The surface covered by this binder was a largely helical patch on a metal-dependent transcriptional regulator from Clostridiaceae, with a hydrophobic middle and a charged rim. All structures and binding effects described here were computed, and only experiments could confirm them.

Target sequence: MHNIVDSSENYLEAIYRIKLNQQCVRSIDVANFLDLSKASVSRAMKKLKDSKLIDINNDAFIELTEEGKKIATSIYEKHMFLRQFFIKIGVDEAVADKDACKVEHVISEESFEKMKKYFNP

Starting design: GLSEEEEREYERIAARYYRIGLEELRRQGASGEKFEVAEEFMEIFLLVAENFRSPEEFERILRSFRREMLN

This is the structural model for those sequences.
């Protein structure tokens, strides 16, 4: 059974996905995107900043660091592939998204590359 | 989450379909890498088993996966 990774990757992926559609990201945008309380997100953002995965500027805008972006983009690619895989084999879209979110954090890069080789959604 | 009894039922279903899939892969002369990928997908299905509504739905999805993977 695959282990569930901590929520840091979920937050980094969310920041990346929000940036795809808007220039500036604040903690409230992340809270709305993930349907979480502002307090929980605020604590998580401080933790990510302390870990050098994000920067927060004087206007409270969140930016991914180079390391944070590497993690976020890796997870996002896995998410999109896994979501389409589940949909193709007959899983409901809402469930497929939830399943992709669960798997994307536990699959290694090596396993992911081999899976892409043998399944093209 | 799943109860222990539900987890065991899903594991039995997955094991049966994995065994069937392995036999088909052997008949096709598939590479060892393809066996590894099939095993990884089975572990993934067990990881998300709690999101299926019933053992019958789980079995349907595993059948669909087998058709996609082996064809």
């Amino acid at each position: 059974m695959h282990n569930i990774v901590d929520s840091s990757e979920n937050y980094l992926e969310a920041i990346y996905r929000i940036k795809l559609n808007q220039q500036c990201v604040r903690s409230i945008d992340v809270a709305n995107f993930l349907d979480l309380s502002k307090a929980s997100v605020s604590r998580a953002m401080k933790k990510l900043k302390d870990s050098k995965l994000i920067d927060i500027n004087n206007d409270a805008f969140i930016e991914l660091t180079e390391e944070g972006k590497k993690i976020a983009t890796s997870i996002y690619e896995k998410h999109m592939f896994l979501r389409q895989f589940f949909i193709k084999i007959g899983v409901d879209e809402a469930v497929a998204d939830k399943d992709a979110c669960k798997v994307e954090h536990v699959i290694s890069e090596e396993s992911f590359e081999k899976m892409k080789k043998y399944f093209n959604p | 989450g799943l109860s222990e009894e539900e987890e065991r039922e899903y594991e039995r279903i997955a094991a049966r379909y994995y065994r069937i899939g392995l036999e088909e892969l052997r008949r096709q002369g598939a590479s060892g890498e393809k066996f590894e990928v099939a095993e990884e997908f089975m572990e993934i299905f067990l990881l998300v088993a709690e999101n299926f509504r019933s053992p019958e739905e789980f079995e349907r999805i595993l059948r669909s996966f087998r058709r996609e993977m082996l064809n």

The 71-residue minibinder met the target mainly through its second and third helices. These covered the target's Phe85, Phe86, Ile89, Val103, Met115 and Tyr118, while binder glutamates paired with the target's Lys102, Lys114 and Lys117. Every change below was made to the binder.

The first trial made the change Glu40Asp, and the prediction was that binding went up. In the second helix, Glu40 had rested against the target's Ser111, whereas Asp40 formed a hydrogen bond with it. The shorter side chain may have placed the same negative charge better. Asp40 was carried forward.

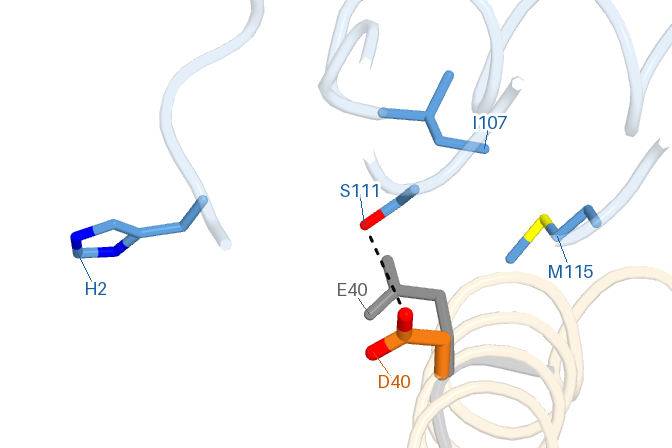
Glu40Asp is shown near the target's Ser111 and Met115, with the old side chain gray, the new one orange and target residues blue. These views use one predicted model apiece and draw its polar contacts as dashes; the description keeps to bonds found in a majority of the models.

The predicted effect of Val37Lys on affinity was strongly detrimental. Val37, in the same helix, had packed against the target's Lys114 and Tyr118, and the variant could not be placed with confidence. A long, positive side chain probably suited neither the close fit nor the neighboring lysine.

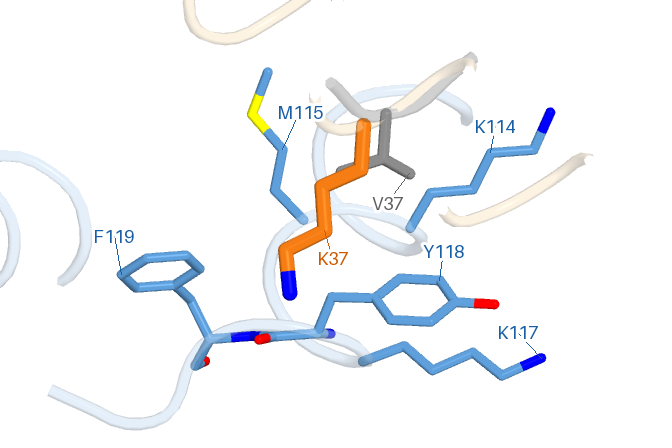
Val37Lys, overlaid on the earlier pose, is shown with the target's Lys114, Met115 and Tyr118.

Compared with the best design so far, Phe41Ser was predicted to be far worse. The second helix's Phe41 had nestled among the target's Phe85, Met115 and Phe119. No reliable binding arrangement emerged with serine, which was likely too small and polar to fill that hydrophobic space.

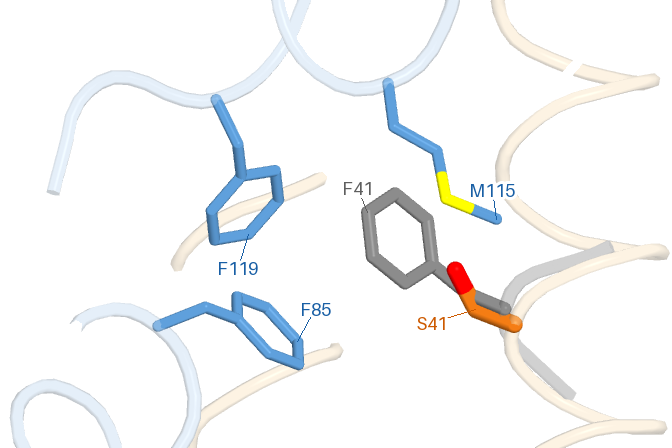
Phe41Ser, overlaid on the earlier pose, is shown with the target's Phe85, Met115 and Phe119.

Modelled binding deteriorated sharply after Arg60Tyr. From the third helix, Arg60 had made a hydrogen bond to the backbone of the target's Gly90, in a loop. The variant's placement was uncertain, but a rigid ring would plausibly struggle to reproduce arginine's flexible reach.

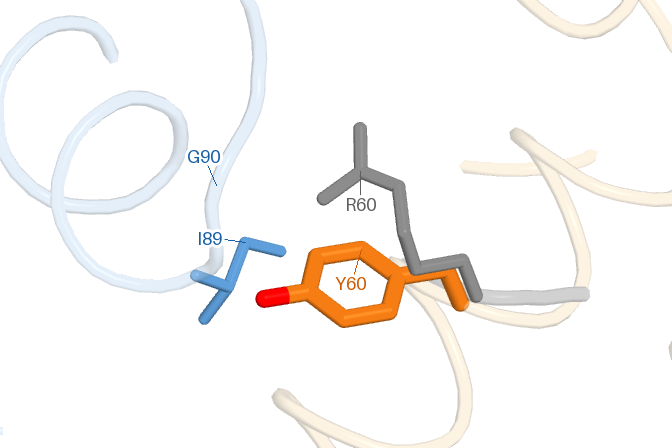
Arg60Tyr, overlaid on the earlier pose, is shown with the target's Ile89 and Gly90.

The binder bearing Phe65Val was predicted to underperform the best design so far by a wide margin. Phe65, in the third helix, had lain against the target's Phe85, Ile89 and Phe119. Valine gave no trustworthy model of the complex, suggesting that a small hydrophobic group could not replace the broad ring.

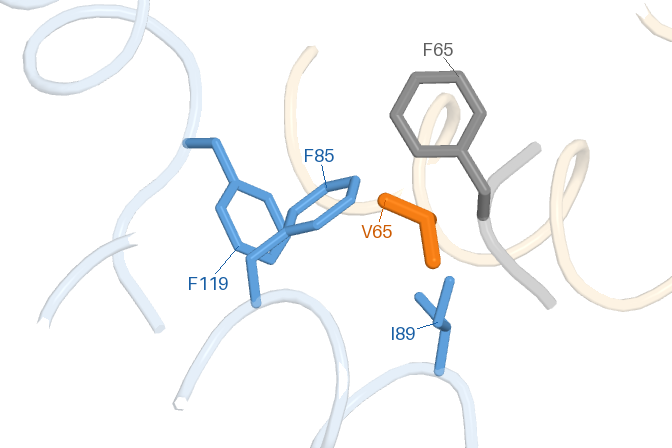
Phe65Val is shown with the target's Phe85, Ile89 and Phe119.

For Phe41Ile, the computed call was that binding went down. Isoleucine still touched the target's Phe85, Met115 and Phe119. Elsewhere, the binder's Ile44 lost contact with the target's Met115, while its Val37 and Val48 gained contacts with the target's Phe119 and Lys102, respectively. The loss was milder than with serine, so hydrophobicity seemed to do part of the job, with the ring's size and shape supplying the rest.

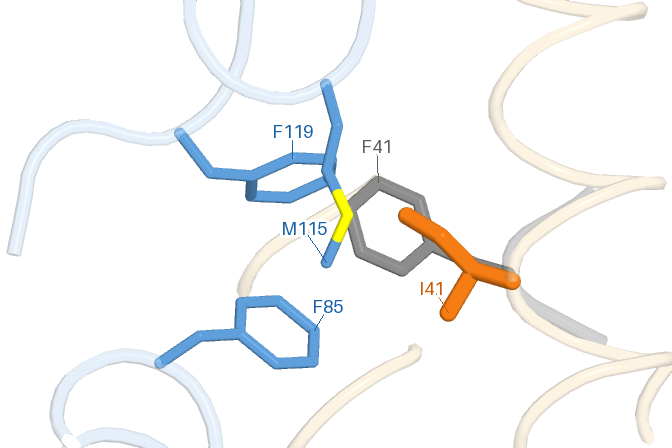
Phe41Ile is shown with the target's Phe85, Met115 and Phe119.

The expected effect of Glu68Asp on affinity was very harmful. In the third helix, Glu68 had packed against the target's Lys88 and Phe119 and formed a salt bridge with that lysine. The variant's position on the target was unresolved. Aspartate kept the charge but, being one carbon shorter, may have lacked the reach.

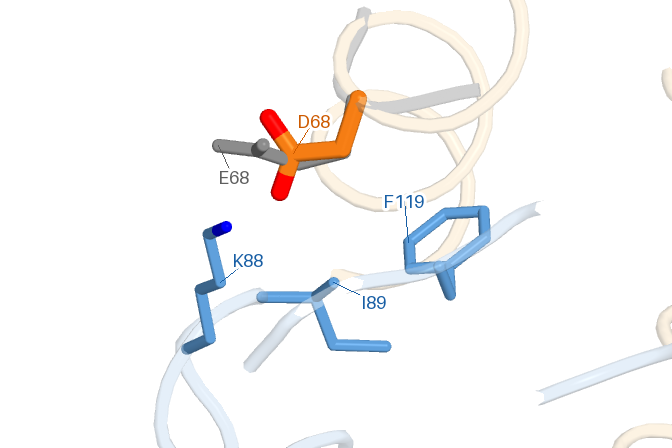
Glu68Asp, overlaid on the earlier pose, is shown with the target's Lys88 and Phe119.

Arg60Lys was computed to be much worse than the best design so far. Like tyrosine, lysine left the complex without a dependable model. Positive charge alone therefore seemed insufficient, and arginine's flat guanidinium group may have been what suited the backbone of the target's Gly90.

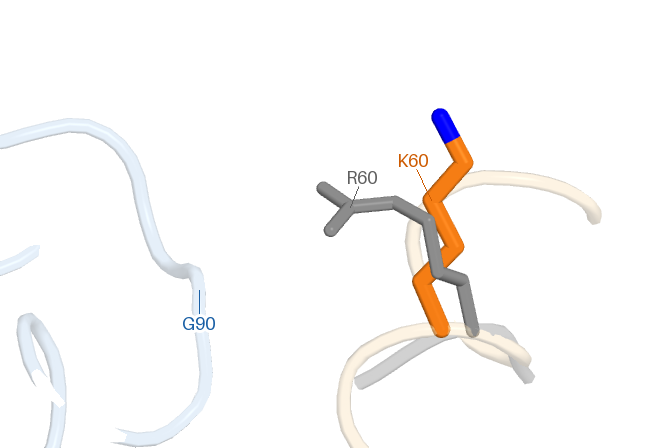
Arg60Lys, overlaid on the earlier pose, is shown with the target's Gly90.

Predicted binding fell steeply after Ile61Thr. Ile61, in the third helix, had covered the target's Ile89, Gly90 and Val91, where a helix gives way to a loop. The variant could not be confidently positioned, perhaps because threonine offered less bulk and brought a hydroxyl to a nonpolar spot.

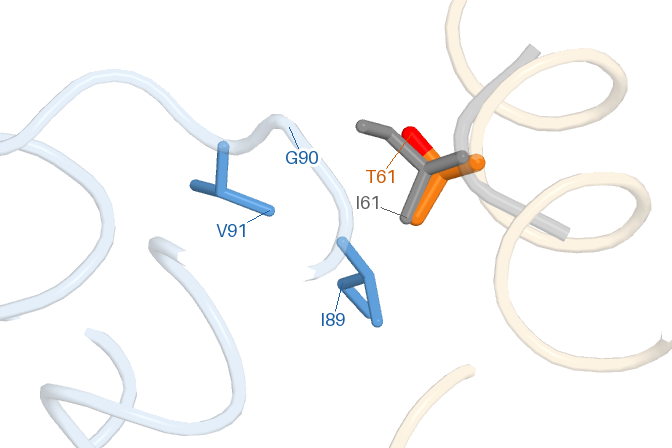
Ile61Thr is shown with the target's Ile89, Gly90 and Val91.

The binder bearing Leu47Lys fell far short of the best design so far in the predictions. The second helix's Leu47 had packed against the target's Lys102 and Val103, and its backbone had hydrogen-bonded to Lys102. No clear binding arrangement was found for the variant. Charge repulsion was one possible cause, and the loss of a nonpolar side chain another.

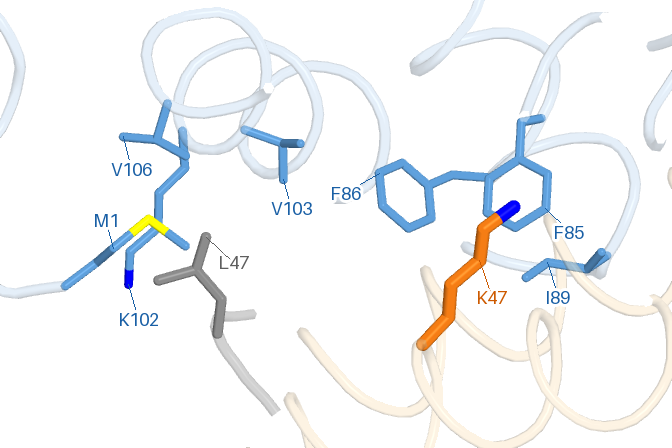
Leu47Lys, overlaid on the earlier pose, is shown with the target's Lys102, Val103 and Val106.

The call for Leu47Glu was that predicted binding went far down. Glutamate might in principle have paired with the target's Lys102, yet this complex was also uncertain. Since both charges fared badly, the likelier explanation was a preference for a nonpolar side chain beside the target's Val103.

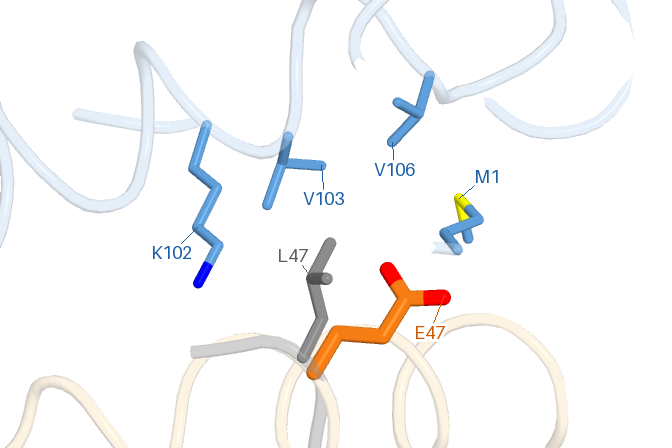
Leu47Glu, overlaid on the earlier pose, is shown with the target's Lys102, Val103 and Val106.

The computed effect of Ser64Asn on affinity was beneficial. In the third helix, both the old serine and the new asparagine touched the target's Ile89 and hydrogen-bonded to its backbone. The contacts thus did not explain the gain, although the amide may have offered better geometry. Asn64 was kept alongside Asp40.

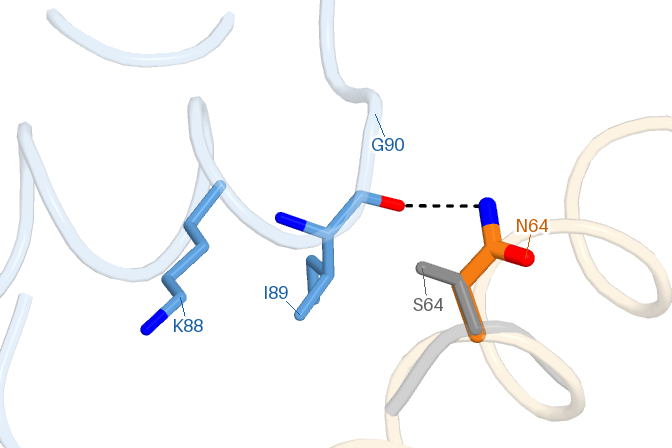
Ser64Asn is shown with the target's Lys88, Ile89 and Gly90.

Against the best design so far, Leu47Met was predicted to be about equivalent. Methionine preserved the backbone hydrogen bond and the packing on the target's Lys102 and Val103, and also reached its Val106. This tolerance supported a nonpolar preference, but the extra contact brought no clear benefit, and leucine stayed.

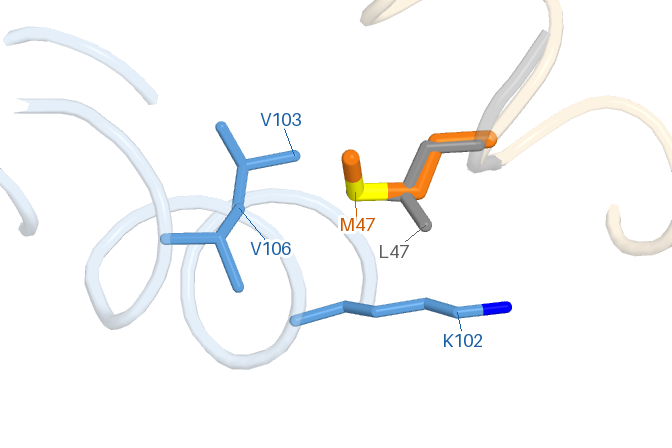
Leu47Met is shown with the target's Lys102, Val103 and Val106.

Modelled binding improved after Met69Phe. The third helix's Met69 had only grazed the target's Tyr118, whereas Phe69 packed against it. The binder's Phe41 and Phe65 also regained contact with the target's Phe119, seen in some earlier models. The new ring probably extended and steadied this aromatic cluster, and it joined Asp40 and Asn64.

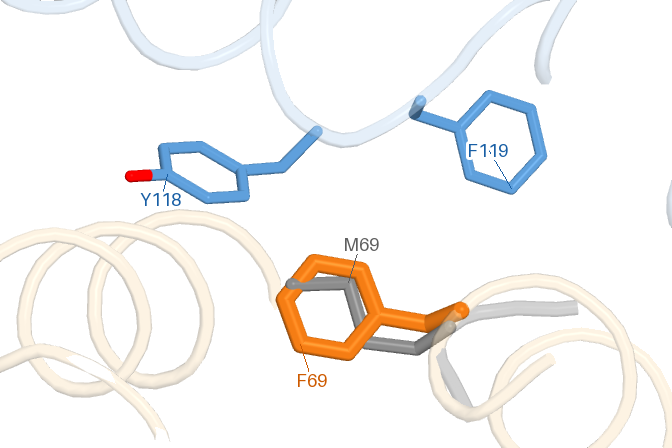
Met69Phe is shown with the target's Tyr118 and Phe119.

The binder bearing Val48Ile was expected to underperform the best design so far. Both side chains packed from the second helix onto the target's Phe86 and Asp99, but the binder's Asn51 lost its contact with the target's Lys98. The extra carbon may have crowded a snug site and shifted its neighbors.

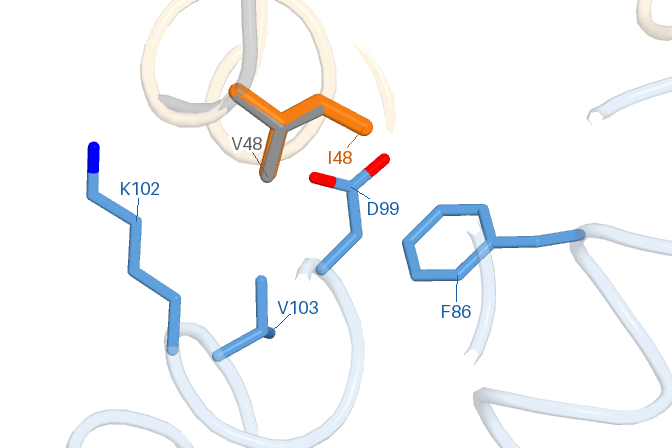
Val48Ile is shown with the target's Phe86, Asp99, Lys102 and Val103.

For Leu47Asn, the computed call was a large drop in binding. The backbone hydrogen bond to the target's Lys102 persisted, so the listed contacts did not account for the loss. Together with lysine, glutamate and methionine, the result suggested that this position disfavored polar side chains even when uncharged.

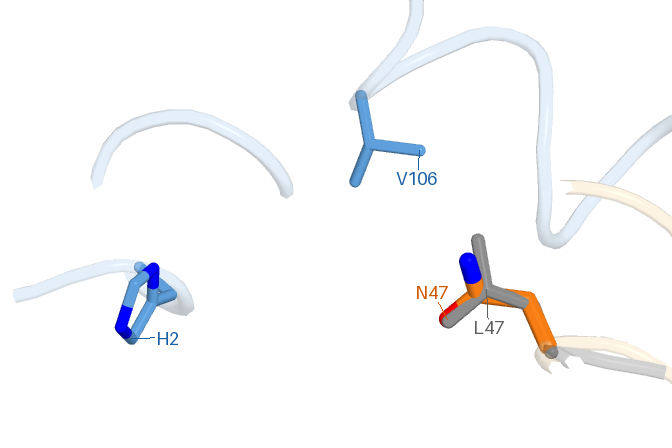
Leu47Asn is shown with the target's His2 and Val106.

The best design overall combined Glu40Asp, Ser64Asn and Met69Phe. It was predicted to bind far better than the starting design, with a confidently modelled interface.

Final design: GLSEEEEREYERIAARYYRIGLEELRRQGASGEKFEVAEDFMEIFLLVAENFRSPEEFERILRNFRREFLN

In this model, the binder's Asp40 lay against the target's Met1 and Met115 instead of bonding to Ser111, so the hydrogen bond seen at first was not a fixed feature.

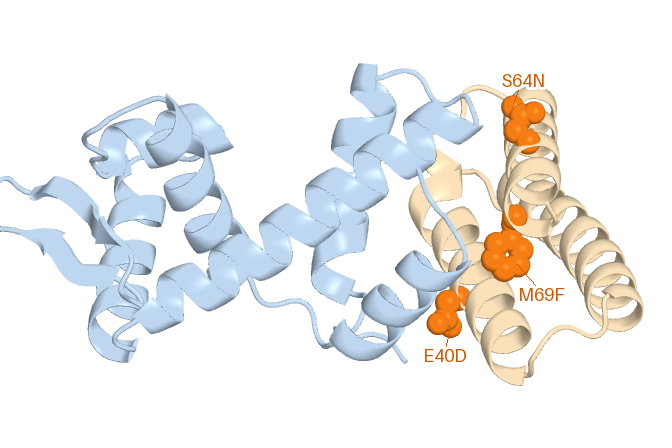
The final complex is shown with the target pale blue, the binder pale orange and the side chains that differ from the start as orange spheres.

For this target, the predictions favored a closely fitted hydrophobic center. That meant phenylalanine at binder positions 41 and 65 against the target's Phe85 and Phe119, and another at 69 against its Tyr118. Around these, the binder did best with valine at 37 and 48, isoleucine at 61, and leucine or methionine at 47. Its Ile44 and Phe45 also contributed packing but were never varied.

At the rim, the predictions favored polar groups of particular length and shape: the binder's Asp40, its Arg60 and Asn64 bonding to the target backbone at Gly90 and Ile89, and its Glu68 reaching the target's Lys88. They weighed against charged or polar residues at the hydrophobic positions, smaller replacements for the central rings, and extra bulk at 48. Even conservative swaps, such as lysine at 60 or aspartate at 68, carried a large predicted cost.